# Fitting an antibody to an archaeal dITP/XTP pyrophosphatase

How do you grip a surface that mixes oily side chains, positive charges and exposed backbone? Each asks for different chemistry, and on this archaeal dITP/XTP pyrophosphatase they lie side by side.

Our target: MSHANYGKSLIFVTGNPGKAWEVALLLRPFGIGIIPKKLDLIEIQSDNLEEIVRHKAQQAAKILKQPLVVEDSGLFIRALKGFPGPFSSYVLRTIGCSGILKLMEGVHDRAAEFRAVVAFIDPQLHDPVLFHGCVSGQIALQEGARIAGFGFDPIFIPEGFTKPFSEMSTEEKNRVSHRARAFTAFAQWFLQRRTT

Our starting antibody Fv: VH: QVQLQQSGPELVKPGASVKISCKASGYTFTDSFISWVKQRPGEGPEWIGRIYPKLDVVSSTGKFKDKATLTADKSSNTAYIHLSSLTSEDSAVYFCARMGLTIGMDYWGQGTTLTVSS VL: DIQMTQSPASLSASVGEAVTITCRLSENVIDFLAWYQQKQGKSPQLLVYRASKLAEGVPSRFSGSGSGTQFSLKINSLQPEDFGTYYCQHDLSVPATFGGGTKLEIK

Predicted starting complex, target first:
């Protein structure tokens, strides 16, 4: 089904340039352009990504008073009982990839999962609409090369691959990532609303 | 080698319609966009829109909403622009170009001159 | 629509000189900014993509820089074949607009 987008781009509230770049590329095939906006939002502390992203969306909507999307994501390591999870940004800034690898020294069970939640909010809708994505994989034994990607990408090897996200092109990563899956679900839902 | 071959020049009367073709070769047609650009004499290029053939998704400027329809035929590796209700304002050269996901318009067709005259 | 201001509109320079063309945008486009050269009567040709990456076959005297809302194209040691019109274009959002152009004339 042909789907035309006439001169309006979607606001993506993020302060993370890596996310903005990945999402921009991801949404292009769906005809959805983005405009990244950085806002100084209060980010609540919760072990629930949905709660965090709902709050972020509602706060951003009060400021911008326009339709927008936000995203929150995290790395969930099974042997660490989900740590760092929703606190991935804080853990990245403090102990980084090398800190996670030190915690994983001698750990046999290296299973991990990236999870993302996308919230779309239109001031006329009142409540955000949520979209989820995840990708399973393993924590690497050492950091990979930082060819692309960001965050914990150097230590996460997605299922079905022998290299971490950081050694994949953006096209390769966008075929399998948690963020790609969440935003693809959003894009498909969003396009259906616009064709009627 | 990548090539985009456009259909030949068109001379049409006001109120008519025209369909310009852009046949692609030398790459996987569905892996890239085909963009369309209008350029009137003495003016800069004007982006009309693009199509992603794999998903049949079109993005275009609102100015062209009732003027231009972009389509693609995956079986013939050909993109089309259909221009309707032609006026003298539509007289221009129309280019197609390939655009990658991270690369700009790196291969261009030769252009198709459209002349609308009474 | 993202507004684009390309400057200067025209420029004259001698062979061997360096010139810089700028493009300012109303919104952040990350690095989704390209530069094109167009000779009279010809299709535009890609020079730079993603703000700073040279397209295949483009001489190293061309360089692009910038991010976000301000970008530049520099041509070192101008050659006679560099005469023409230069355009920036963003392609982050719809519509993917072109700048107004810079006509470069070689003295």
């Amino acid at each position: 089904m042909s789907h035309a987008n006439y001169g309006k781009s979607l606001i993506f509230v993020t302060g993370n340039p890596g996310k903005a770049w990945e999402v921009a590329l991801l949404l292009r095939p769906f005809g959805i352009g983005i405009i990244p906006k950085k806002l100084d939002l209060i980010e609540i502390q919760s072990d629930n990504l949905e709660e965090i992203v709902r709050h972020k969306a509602q706060q951003a909507a009060k400021i911008l008073k326009q339709p927008l999307v936000v995203e929150d994501s995290g790395l969930f390591i099974r042997a660490l009982k989900g740590f760092p999870g929703p606190f991935s940004s804080y853990v990245l800034r403090t102990i980084g990839c090398s800190g996670i690898l030190k915690l994983m020294e001698g750990v046999h069970d290296r299973a991990a999962e990236f999870r993302a939640v996308v919230a779309f909010i239109d001031p006329q809708l009142h409540d955000p609409v949520l979209f989820h994505g995840c990708v399973s994989g393993q924590i690497a034994l050492q950091e990979g090369a930082r060819i692309a990607g960001f965050g914990f990408d150097p230590i996460f090897i997605p299922e079905g691959f022998t290299k971490p996200f950081s050694e994949m092109s953006t096209e390769e990563k966008n075929r399998v990532s948690h963020r790609a899956r969440a935003f693809t679900a959003f894009a498909q839902w969003f396009l259906q609303r616009r064709t009627t | 080698q990548v090539q985009l071959q456009q259909s030949g020049p068109e001379l049409v009367k006001p109120g008519a319609s025209v369909k310009i073709s852009c046949k692609a070769s030398g790459y996987t047609f569905t892996d890239s966009f085909i963009s369309w650009v209008k350029q009137r004499p003495g003016e800069g290029p004007e982006w009309i829109g693009r199509i992603y053939p794999k998903l049949d998704v079109v993005s275009s400027t609102g100015k062209f909403k009732d003027k231009a329809t972009l389509t693609a035929d995956k079986s013939s590796n050909t993109a089309y622009i259909h221009l309707s209700s032609l006026t003298s304002e539509d007289s221009a050269v129309y280019f197609c170009a390939r655009m990658g996901l991270t690369i700009g318009m790196d291969y261009w067709g030769q252009g198709t001159t459209l002349t609308v005259s009474s | 629509d993202i507004q684009m201001t390309q400057s200067p509109a025209s420029l004259s320079a001698s062979v061997g000189e360096a010139v810089t063309i700028t493009c300012r945008l109303s919104e952040n486009v990350i690095d989704f900014l390209a530069w094109y050269q167009q000779k009279q009567g010809k299709s535009p040709q890609l020079l730079v993509y993603r703000a700073s990456k040279l397209a295949e076959g483009v001489p190293s005297r061309f360089s692009g820089s910038g991010s976000g809302t301000q970008f530049s194209l520099k041509i070192n040691s101008l050659q006679p074949e560099d005469f023409g019109t230069y355009y920036c274009q963003h392609d982050l959002s719809v519509p993917a607009t072109f700048g107004g152009g810079t006509k470069l004339e070689i003295k």

Every structure here, and every verdict on binding, comes from computation rather than measurement. Binder residues carry H: or L: for the heavy or light chain, numbered sequentially rather than by an antibody scheme. Target residues have no prefix.

## The heavy chain around R28 and P29

We alter the binder by H:Y52F, and its predicted grip stays about as it was. Either ring rests on P29, so the hydroxyl seems dispensable. We keep the tyrosine.

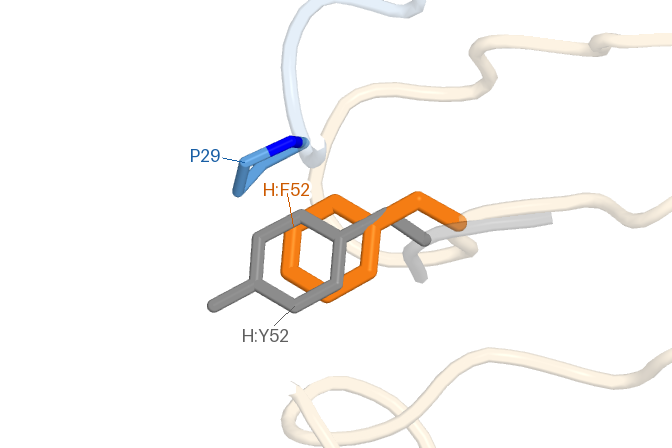
H:Y52F beside P29, with the old side chain gray, the new one orange and the target's residues blue. Throughout, dashed lines are the polar contacts of just the one model drawn; the text goes by what most predictions agree on, which may be fewer bonds.

Introduced into the starting design, H:R50K/H:L101I/L:I30K produces a large predicted loss in binding. The model cannot place this variant reliably, so we can only speculate. Lysine keeps a positive charge near R28, isoleucine reshapes a residue that touched R28 and E171, and L:I30K puts charge where A20, W21 and P36 met hydrocarbon.

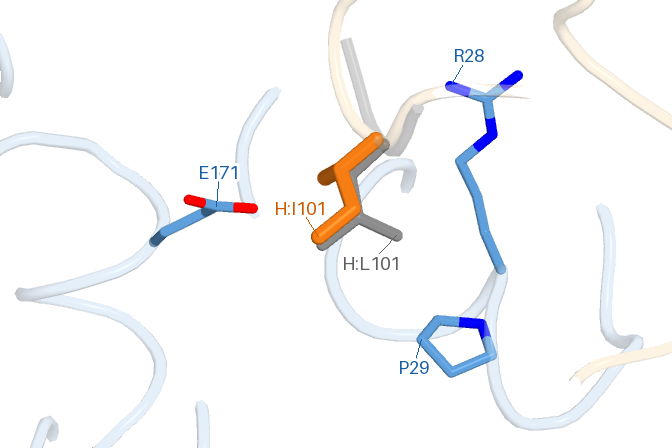
H:L101I laid onto the earlier design's pose, with R28, P29 and E171.

Consider H:F33I/H:L55A/L:D91S. Computed affinity is lowered sharply, again without a trustworthy pose. The edits remove a ring from R28 and P29, trim a leucine lying on P29 and F30, and delete a carboxylate paired with R28. Any of these could be costly.

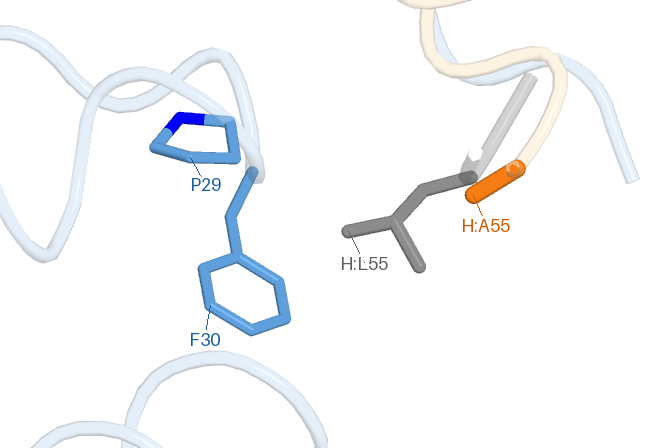
H:L55A laid onto the earlier design's pose, with P29 and F30.

The H:S59D variant probably binds far worse. Serine only grazes N5 and G31, and aspartate just brushes G31. Yet across the interface, L:E27 loses its salt bridge to K37, L:I30 leaves W21, and L:V94 loses its hydrogen bond to S9. Perhaps a charge this close to the target's backbone shifts the whole antibody.

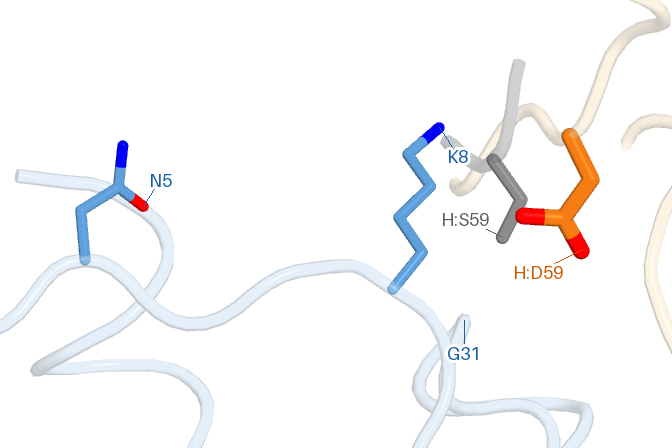
H:S59D with N5, K8 and G31.

## The light chain against the helix

The H:F33A/L:F32W/L:S93L variant is likely to bind far less avidly than the starting design. It strips the ring from R28 and P29, enlarges the one facing W21, and adds bulk near S9, G33 and I34. No dependable pose emerges to tell us which matters.

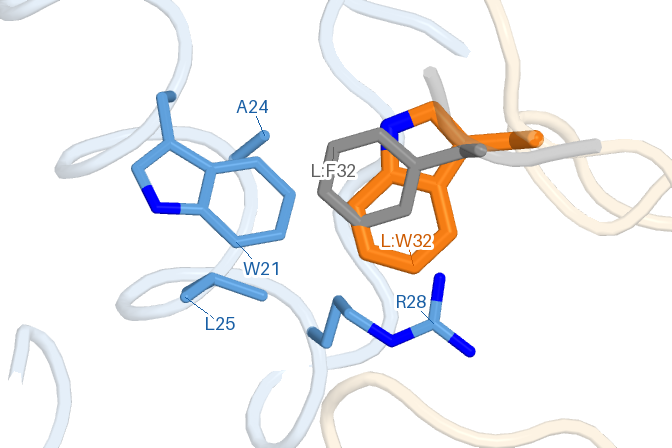
L:F32W, one edit of this variant, with W21, A24, L25 and R28.

With L:F32W alone in place, predicted binding rises. Tryptophan meets the same W21, A24, L25 and R28 as phenylalanine, and its broader ring plausibly covers this helical face more fully. Meanwhile H:S59 gains a hydrogen bond to the G31 backbone, and H:L101 leaves E171. We carry this edit forward. The previous loss now points to H:F33A, L:S93L or the combination.

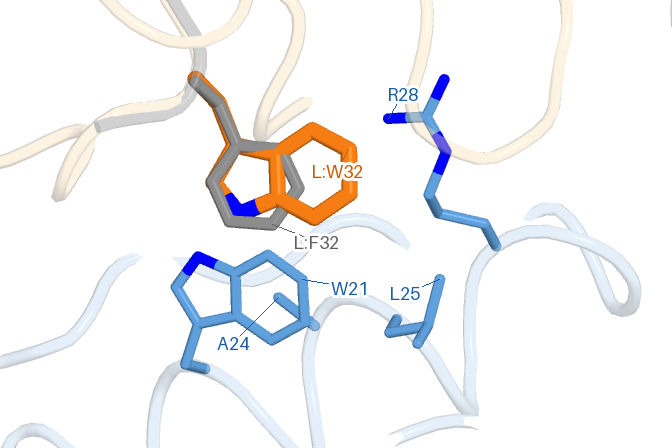
L:F32W on its own, with W21, A24, L25 and R28.

## The rim along the target's strands

Next we alter the binder by H:L55F/L:L92M/L:S93R, and its modelled grip loosens greatly. Phenylalanine still lies on P29 and F30, but methionine gives up leucine's hold on I34 and P36, and arginine only skims S9. The salt bridge to K37 also goes. The light-chain edits look more suspect, though neither is tested alone.

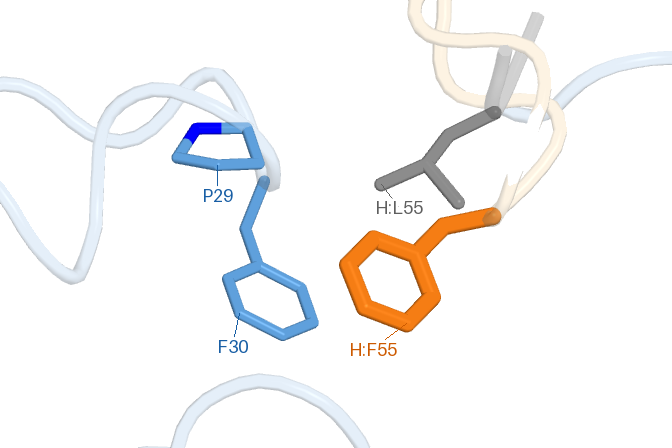
H:L55F with P29 and F30.

Introduced into the best design so far, H:D56N/L:I30L/L:V94I produces a predicted gain in binding. The aspartate had by now no stable contact, whereas asparagine rests on S2 and pairs its backbone with that of the target's H3. Leucine keeps A20, W21 and P36, and isoleucine keeps the backbone hydrogen bond to S9. Dropping a charge may help the loop settle, but the credit belongs to the set, and all three go forward.

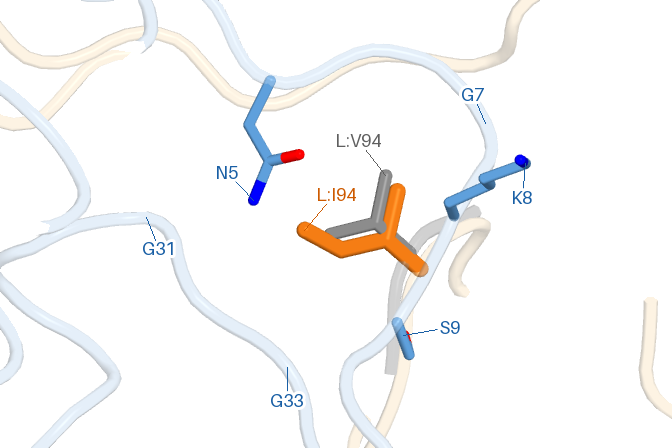
L:V94I with N5, G7, K8, S9, G31 and G33.

Consider H:Y52R/H:L55I/L:L92Q. Relative to the best design so far, predicted affinity is much lower. Arginine trades ring packing on P29 for a hydrogen bond to its backbone, isoleucine touches only F30, and glutamine hydrogen-bonds to the I34 backbone but abandons P36. Neighbouring heavy-chain residues lose S2, H3 and F30. New hydrogen bonds, which must compete with water, apparently fail to repay the lost contacts.

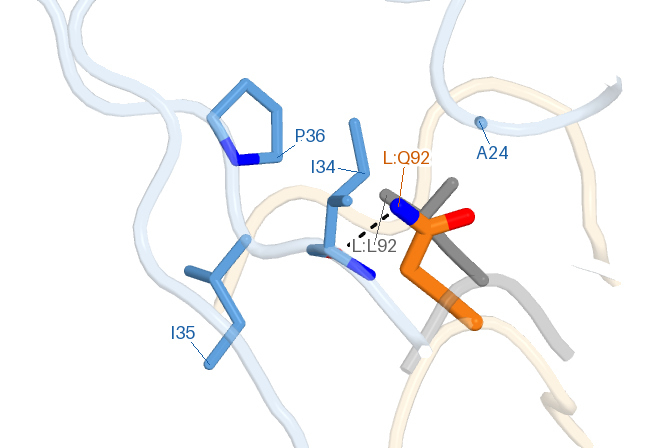
L:L92Q with A24, I34, I35 and P36.

## The patch around W21

The L:W32K variant probably binds far worse. Lysine still reaches W21, but it leaves A24 and L25 and brings a positive charge near R28. Lost packing and repulsion together offer a reasonable explanation.

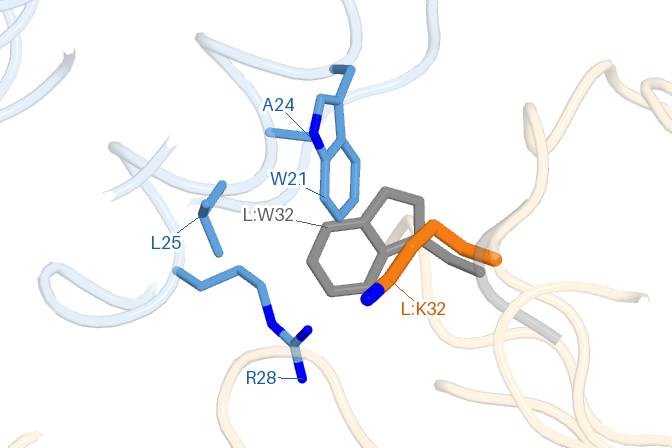
L:W32K with W21, A24, L25 and R28.

The L:R50G variant is likely to bind much less avidly than the best design so far. This light-chain arginine lies against W21, as arginines often do with aromatic rings, and glycine has no side chain to offer. The distant backbone pairing also slips, losing H3 and N5 and picking up G7. The arginine may therefore steady the whole pose.

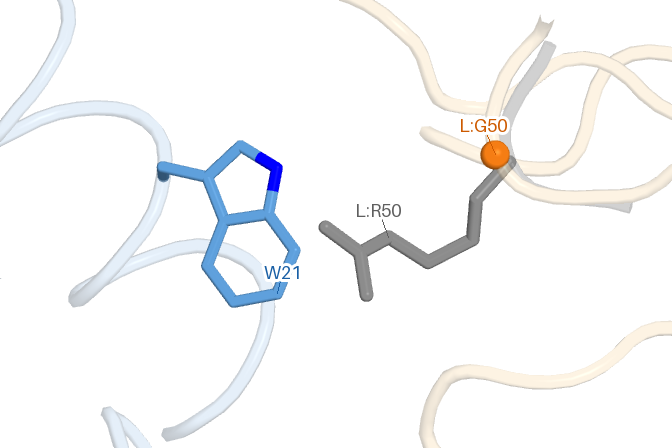
L:R50G with W21.

## R28 and its surroundings

With H:R50D/L:S93A in place, predicted binding rises. The heavy-chain arginine confronted R28 with a like charge, while aspartate forms a salt bridge with it. H:S59 now hydrogen-bonds to R28 too, and H:L101 exchanges its hydrogen bond for packing on L25 and R28, though contacts with F30 and H3 are lost. Alanine, like serine, only brushes the nearby strands. Charge reversal is the natural explanation, but it is not isolated, and we keep both edits.

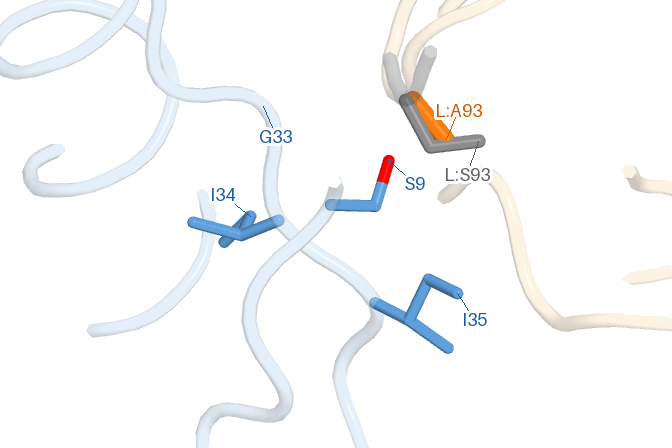
L:S93A with S9, G33, I34 and I35.

We now alter the binder by H:V58Q/H:T102V/L:W32L, and its computed grip loosens. Glutamine loses valine's packing on A4 and its backbone pairing with N5. The valine replacing threonine only grazes W21 and L25. Leucine keeps W21 but misses A24 and L25, which fits a preference for a broad ring, although the blame may be shared.

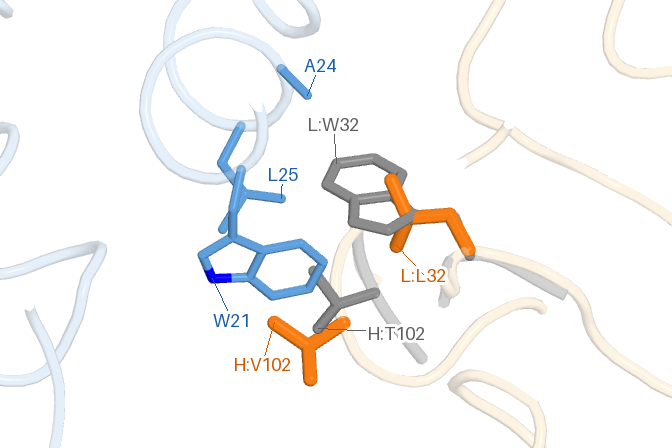
L:W32L and H:T102V with W21, A24 and L25.

Introduced into the best design so far, H:D50W/L:A93F produces a large predicted loss in binding. Both rings find partners, tryptophan on R28 and phenylalanine on I34 and I35. However, the aspartate's salt bridge and H:S59's hydrogen bond to R28 disappear, while L:E27 and L:N28 come off I35 and P36. Added bulk seems a poor substitute for those interactions.

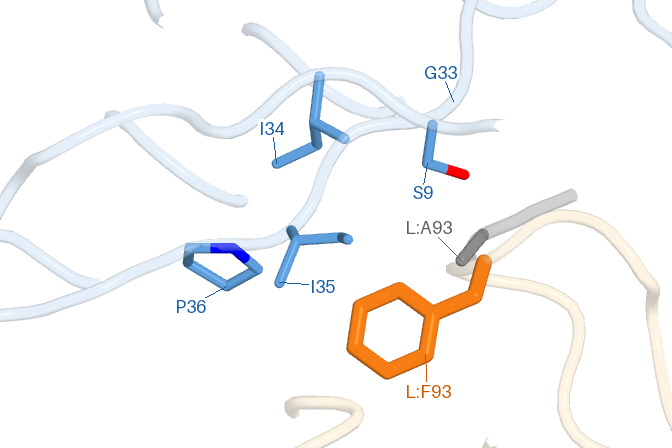
L:A93F with S9, G33, I34, I35 and P36.

Consider H:F33Y/L:N28V. Predicted affinity is neither appreciably raised nor lowered. Tyrosine touches R28 more lightly than phenylalanine, valine only grazes the P36 that asparagine lay against, and L:L30 leaves P36 too. The contacts do not explain why this costs so little. We keep neither edit.

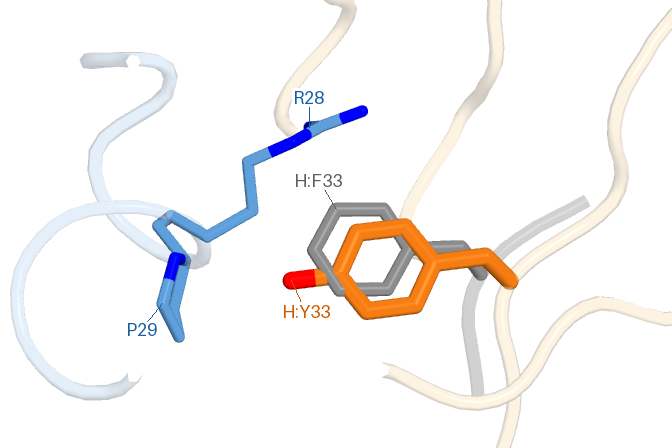
H:F33Y with R28 and P29.

## The whole interface

The best design overall carries H:R50D/H:D56N/L:I30L/L:F32W/L:S93A/L:V94I. It is predicted to bind far better than the start, with a confidently modelled interface.

Its sequence: VH: QVQLQQSGPELVKPGASVKISCKASGYTFTDSFISWVKQRPGEGPEWIGDIYPKLNVVSSTGKFKDKATLTADKSSNTAYIHLSSLTSEDSAVYFCARMGLTIGMDYWGQGTTLTVSS VL: DIQMTQSPASLSASVGEAVTITCRLSENVLDWLAWYQQKQGKSPQLLVYRASKLAEGVPSRFSGSGSGTQFSLKINSLQPEDFGTYYCQHDLAIPATFGGGTKLEIK

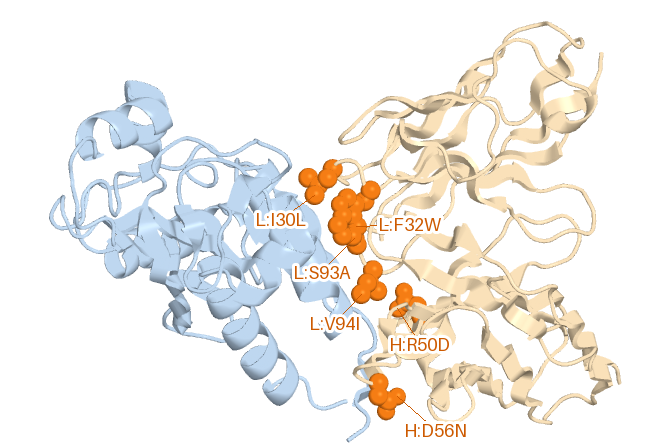
The final complex, with the target pale blue, the binder pale orange and the side chains that differ from the start as orange spheres.

So what does this target want? On the helix, the predictions favor a broad aromatic, L:W32, across W21, A24 and L25, with L:R50 against W21. These have the clearest support from single edits. Beside R28 they favor an acid, H:D50, with the small, neutral H:S59 as a hydrogen-bond partner.

The favored designs also keep a ring at H:33, a ring at H:52 on P29, and leucines at L:30 and L:92 around P36. H:N56 through H:S60 follow the target's N-terminal segment, L:I94 holds S9 through its backbone, and L:E27 pairs with K37.

The predictions argue against lysine at L:32, aspartate at H:59 and glycine at L:50. More tentatively, they argue against positive charge facing R28 and bulk at L:93, where large residues were only tried alongside other edits.